Side-chain substitutions in a minibinder against a DinB family protein

The target is a DinB family protein from Bacillales: MLAIQEQQNSTRKHLLSLLDGLSDTQLNWKPNEHTWSIAQVVQHIASVQGGAAKIIQLGLAQEPIFVPRDIPLDEMILDRSKKFNAPERLHPLAEPKTLEQLQEILHNSQEQFIGALGSIEDESLLDKTAPPMPHPAFGHLSTNQWIMAAPLHEQRHIKQIEEIKEQLQLS

The starting minibinder is: SDEDEEEMARIRRNTREFLESARPQSDEDRAFYIDFWALFLSDLSEPAARLGDQIRDAYRSADSNDEFAAAVLPLL

Predicted starting complex, target first:
């Protein structure tokens, strides 16, 4: 678990560094009406991380009868080549956020995720257990695969934030 | 394309399994699971994001679990 905690901490440090120095106007700027602002992407990252923490806890409570499939999560999650447009329906919330509010939101989701990892008593069970619900793209994943997927999801959205920052230079 | 159709078929199948396996103990838990699932779908593709929005809309519009299920079943 130390390696995944270090990966997540490093990923979060990178995300926070991208937000540092941006004005509230820049954080809430939308490239167009149908795409997310940086603030909305950040809220999405935090919501997914908090949800993943809950799903990991559900997996830890299950009987150790699961047999994981070999899935190349890093290749499949990090791929930004298929562009996804955010739906017009606003999730995360549309209301503007300050840098301080976004930092608090990220701090809270990070505490939830790291706390879930810290509750693991027997690491040998992580690939033998699985939450009862599937992943929408991958189907049923082991507890370990959900853990490994979480920082990769954030890294994919870090690339999205970098793309928005480049568009800010053109506005 | 055939790959896009296969992806959506897999997503619909996994969504059906999610709805059958998610046993919320309260209305607040149910709302959380529906929002969480829609959140994951919004990351996958535009058709998947639309499916997530339709499920969320069905949940907000339904007066009962039976009404929710009836609204969602045709989407899957």
């Amino acid at each position: 678990m130390l390696a995944i905690q270090e990966q997540q901490n490093s990923t979060r440090k990178h995300l926070l560094s991208l937000l540092d120095g941006l004005s509230d106007t820049q954080l809430n700027w939308k490239p167009n009406e149908h795409t997310w602002s940086i603030a909305q992407v950040v809220q999405h990252i935090a919501s997914v991380q908090g949800g993943a923490a809950k799903i990991i806890q559900l997996g830890l409570a299950q009987e150790p009868i699961f047999v994981p499939r070999d899935i190349p999560l890093d290749e499949m999650i990090l791929d930004r080549s298929k562009k996804f447009n955010a739906p017009e329906r606003l999730h995360p919330l549309a209301e503007p956020k300050t840098l301080e509010q976004l930092q608090e939101i990220l701090h809270n989701s990070q505490e939830q995720f790291i706390g879930a990892l810290g509750s693991i008593e027997d690491e040998s069970l992580l690939d033998k257990t699985a939450p009862p619900m599937p992943h929408p793209a991958f189907g049923h994943l082991s507890t370990n695969q959900w853990i490994m997927a979480a920082p990769l999801h954030e890294q994919r959205h870090i690339k999205q934030i970098e793309e928005i920052k480049e568009q800010l230079q053109l506005s | 394309s055939d790959e896009d159709e296969e992806e959506m078929a897999r997503i619909r199948r996994n969504t059906r399994e999610f709805l059958e396996s998610a046993r919320p103990q309260s209305d607040e838990d149910r709302a959380f699971y529906i929002d969480f699932w829609a959140l994951f779908l919004s990351d996958l593709s535009e058709p998947a994001a639309r499916l997530g929005d339709q499920i969320r809309d069905a949940y907000r519009s339904a007066d009962s679990n039976d009404e929710f299920a009836a609204a969602v079943l045709p989407l899957l």

All structures and binding effects described here, however plausible, are computed predictions rather than measurements.

Q: What does E17K, a charge reversal in the binder's helix 1, do?

A: Predicted binding is about the same. E17 hydrogen-bonds to the target's H140, while lysine finds no lasting partner, which suggests the bond is dispensable. The starting design remains the incumbent, the best so far and the basis for the next round.

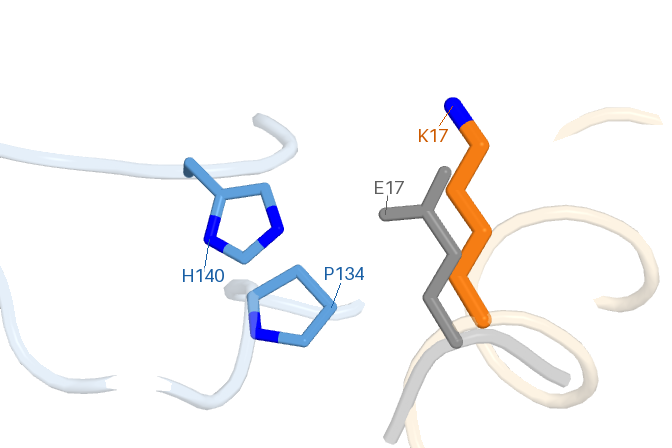
E17K beside target P134 and H140, with the old side chain gray, the new one orange and target residues blue. These views use one predicted model apiece and draw its polar contacts as dashes; the text goes by what most predictions agree on, which may be fewer bonds.

Q: How does F18V, also in helix 1, fare?

A: The predicted effect is neutral, so F18 stays. Its ring lies against target M133 and P134, whereas the smaller valine reaches only P134. Elsewhere, binder D29 gains a salt bridge to target K54, and binder D53 stops resting on target R89.

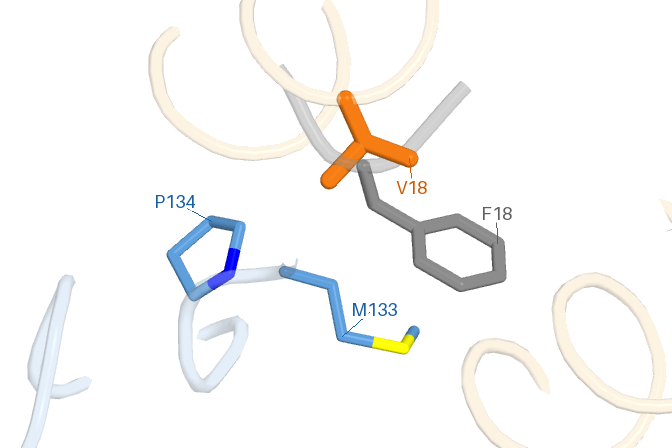
F18V with target M133 and P134.

Q: What about D53R in helix 3?

A: It neither stabilizes nor destabilizes the predicted complex and is set aside. Both side chains lie against the target's R89, so charge appears to matter little here.

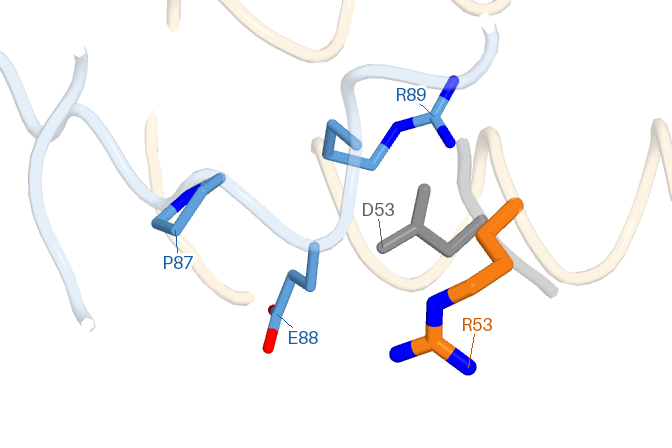
D53R with target P87, E88 and R89.

Q: What happens with W37F in helix 2?

A: This substitution is predicted to stabilize the complex, and it enters the incumbent. Tryptophan covers P134, H135 and P136 in a target loop, while phenylalanine trades H135 for M133. Binder D29 also gains a salt bridge to target K54, and binder F32 reaches target L58. The smaller ring may sit better against this largely nonpolar loop, letting its neighbours settle in.

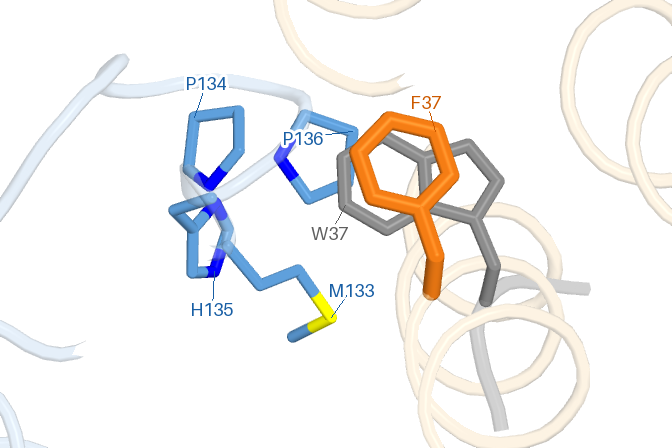
W37F with target M133, P134, H135 and P136.

Q: How does the design respond to E20P in helix 1?

A: Predicted binding hardly moves, and E20 is retained. Neither residue keeps in contact with the target, although neighbouring binder S21 now rests on target P132. Proline often disrupts helices, but no net cost shows here.

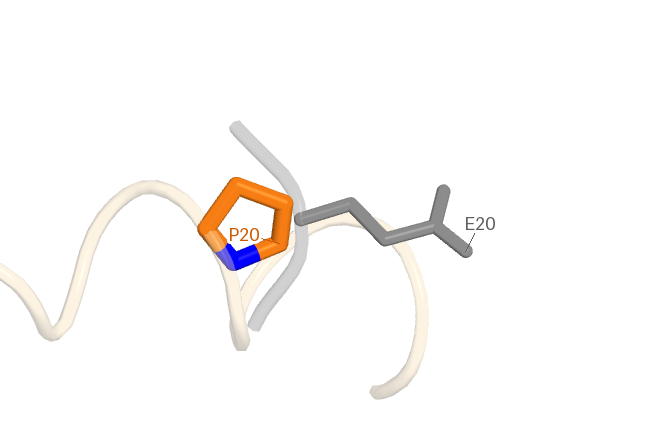
E20P, with no target residue near enough to draw.

Q: What does L41R do in helix 2?

A: It gives a far poorer predicted binder, so L41 stays. Leucine sits against the target's P136, whereas arginine only grazes target P87. Binder N14 and F40 also lose their packing against P136, and binder F36 parts from target M133. A long, charged side chain probably cannot fit this hydrophobic patch and unsettles the residues around it.

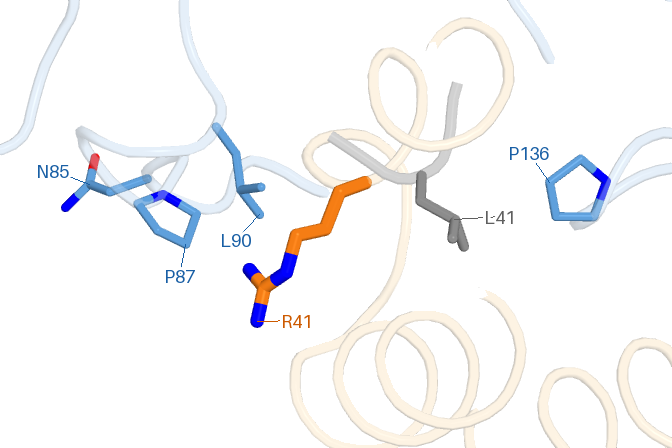
L41R with target N85, P87, L90 and P136.

Q: What comes of F37Y, which adds a hydroxyl to this helix 2 ring?

A: The predicted effect is negligible, and the incumbent keeps F37. Tyrosine meets the same target residues, M133, P134 and P136, so the hydroxyl seems tolerated without adding anything.

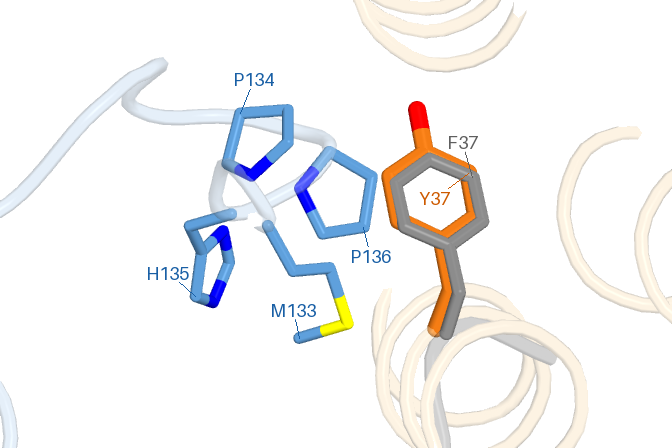
F37Y with target M133, P134, H135 and P136.

Q: How does N14M in helix 1 compare?

A: It is an equally good predicted binder and is not carried forward. Asparagine touches target P136 and hydrogen-bonds to its backbone. Methionine gives up that bond but spreads across target P134, P136 and G139, perhaps an even trade.

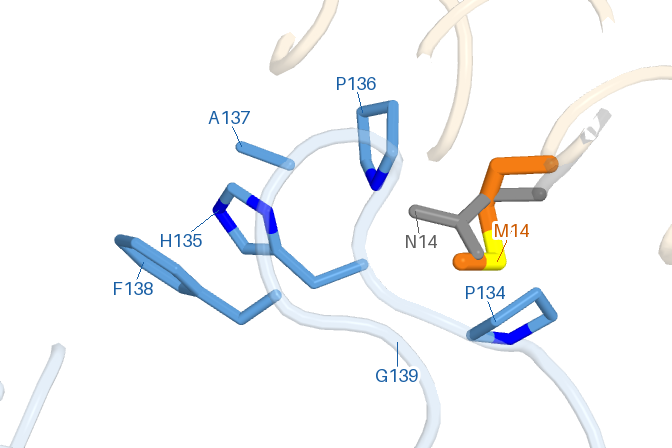
N14M with the target loop from P134 to G139.

Q: What is the effect of F40L in helix 2?

A: The predicted effect is positive, making this variant the incumbent. Phenylalanine contacts target V48, H135, P136 and W146. Leucine keeps only P136 and W146, while binder Y33 gains a contact with target I55. The ring may have been crowding the site, so touching more residues need not mean fitting better.

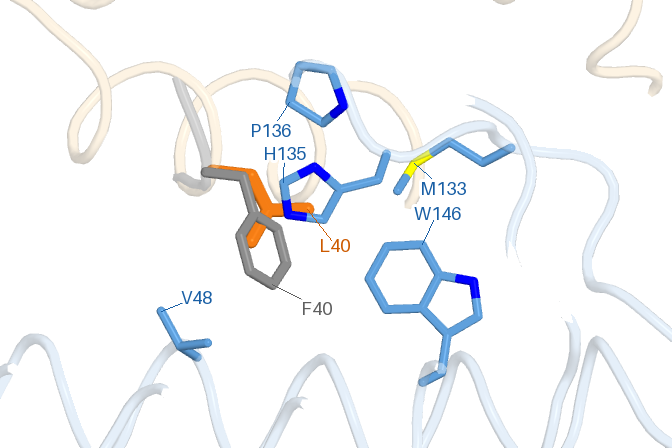
F40L with target V48, M133, H135, P136 and W146.

Q: What follows from S21Y in helix 1?

A: Predicted stability is essentially unchanged, so S21 remains. Serine only brushes target P132 and H140, while tyrosine lies against P132 and M133. Losses elsewhere may offset that gain, as binder F32, Y33 and F37 let go of target L58, P132 and P134, respectively.

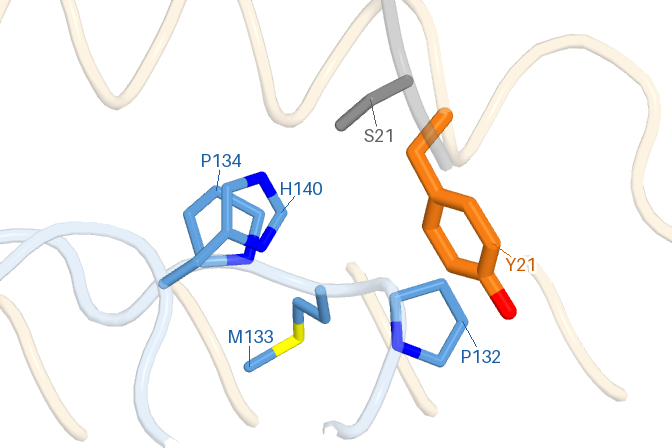
S21Y with target P132, M133, P134 and H140.

Q: And N65Y, in helix 4?

A: The variant is a better predicted binder and becomes the incumbent. Neither asparagine nor tyrosine has a persistent contact with the target. Elsewhere, binder Q25 comes to rest on target P132, and binder L39 leaves target H44. These contacts do not explain the improvement.

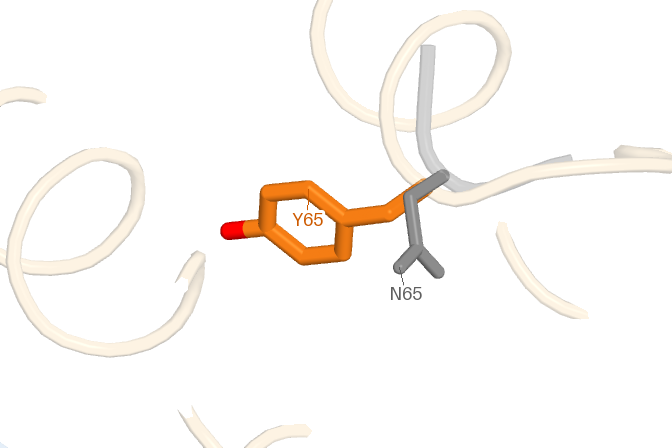
N65Y, with no target residue near enough to draw.

Q: What does F37Y do now that the binder carries L40 and Y65?

A: Again the predicted effect is neutral, and F37 stays. Either ring lies against target M133, P134 and P136. With the earlier rounds, this suggests that the site prefers a single aromatic ring to tryptophan's fused pair.

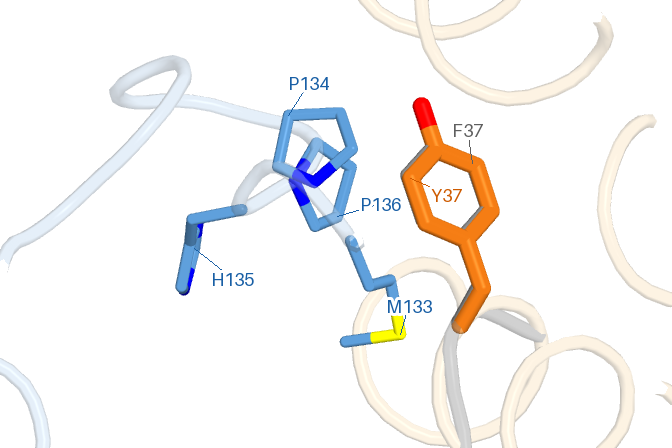
F37Y in this round, with target M133, P134, H135 and P136.

Q: How does E46K in helix 3 turn out?

A: The complex is predicted to be about as stable as before, so E46 is kept. Glutamate and lysine both lean on the target's F84, probably through their carbon stems, which would make the charge incidental.

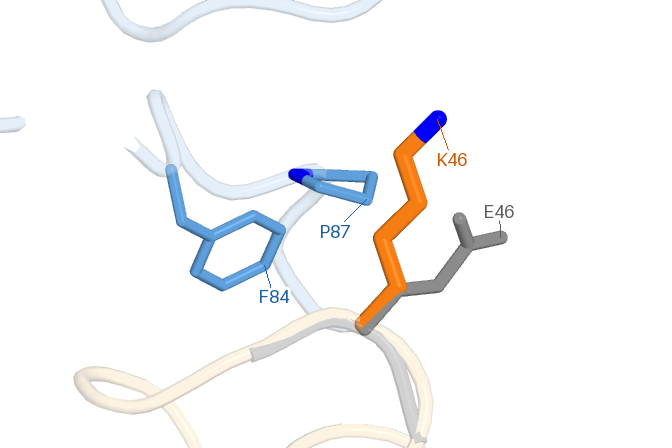
E46K with target F84 and P87.

Q: What does A22L change in helix 1?

A: Predicted binding stays level, and the incumbent stands. Alanine just skims target P132, and leucine, though larger, finds no regular partner on the target. Binder L39 regains its contact with target H44, with no evident benefit.

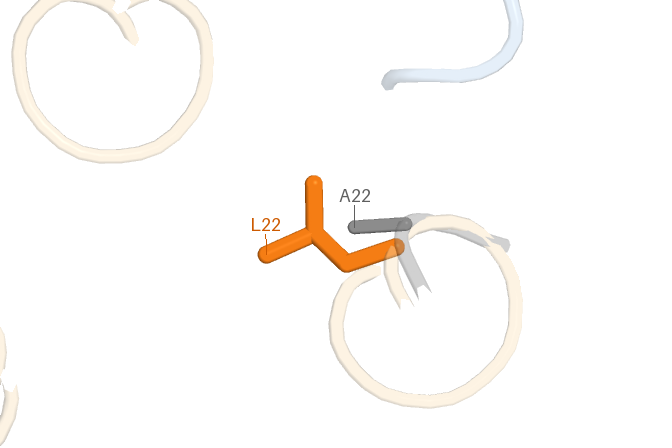
A22L, with no target residue near enough to draw.

Q: What happens when L40F returns phenylalanine to this spot in helix 2?

A: The substitution is predicted to destabilize the complex, so L40 stays. The ring keeps target P136 and W146 and recovers V48 and H135. Binder L39 regains target H44, but binder D43 loses its salt bridge to target R156. Leucine now comes out ahead in both directions, supporting the idea that phenylalanine is too bulky here.

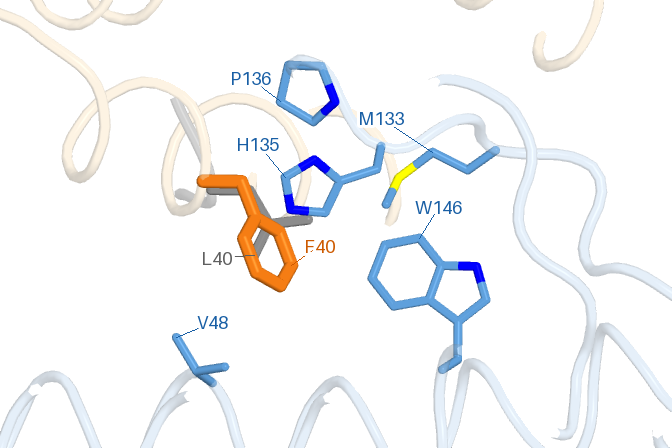
L40F with target V48, M133, H135, P136 and W146.

The best design overall carries W37F, F40L and N65Y. It is a far better predicted binder than the start, and its interface is modelled with confidence.

Its sequence is: SDEDEEEMARIRRNTREFLESARPQSDEDRAFYIDFFALLLSDLSEPAARLGDQIRDAYRSADSYDEFAAAVLPLL

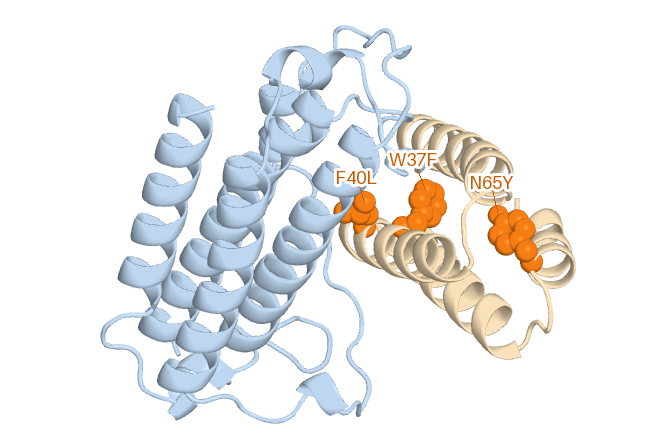
The final complex, with the target pale blue, the binder pale orange and the side chains that differ from the start as orange spheres.

The predictions favor a binder whose helix 2 presents a hydrophobic face of well-sized side chains to the target's P132 to A137 loop. That means phenylalanine or tyrosine at binder position 37, leucine at 40 against target P136 and W146, and leucine at 41 against P136. Binder F32, Y33, F36 and L39 extend this face over the target helix from S47 to L58, and binder L44 covers target P136 and A137. Binder D43 adds hydrogen bonds to target H44, H153 and H157 and a salt bridge to R156. These supporting positions are not varied, so their importance is inferred from contacts alone.

Binder positions 14, 17, 18 and 21 line the same target loop but tolerate the alternatives tried, and charge reversals at 46 and 53 make little predicted difference. Tyrosine is favored over asparagine at 65, for unclear reasons. What the predictions disfavor lies on the binder's hydrophobic face: tryptophan at 37, phenylalanine at 40 and, above all, arginine at 41.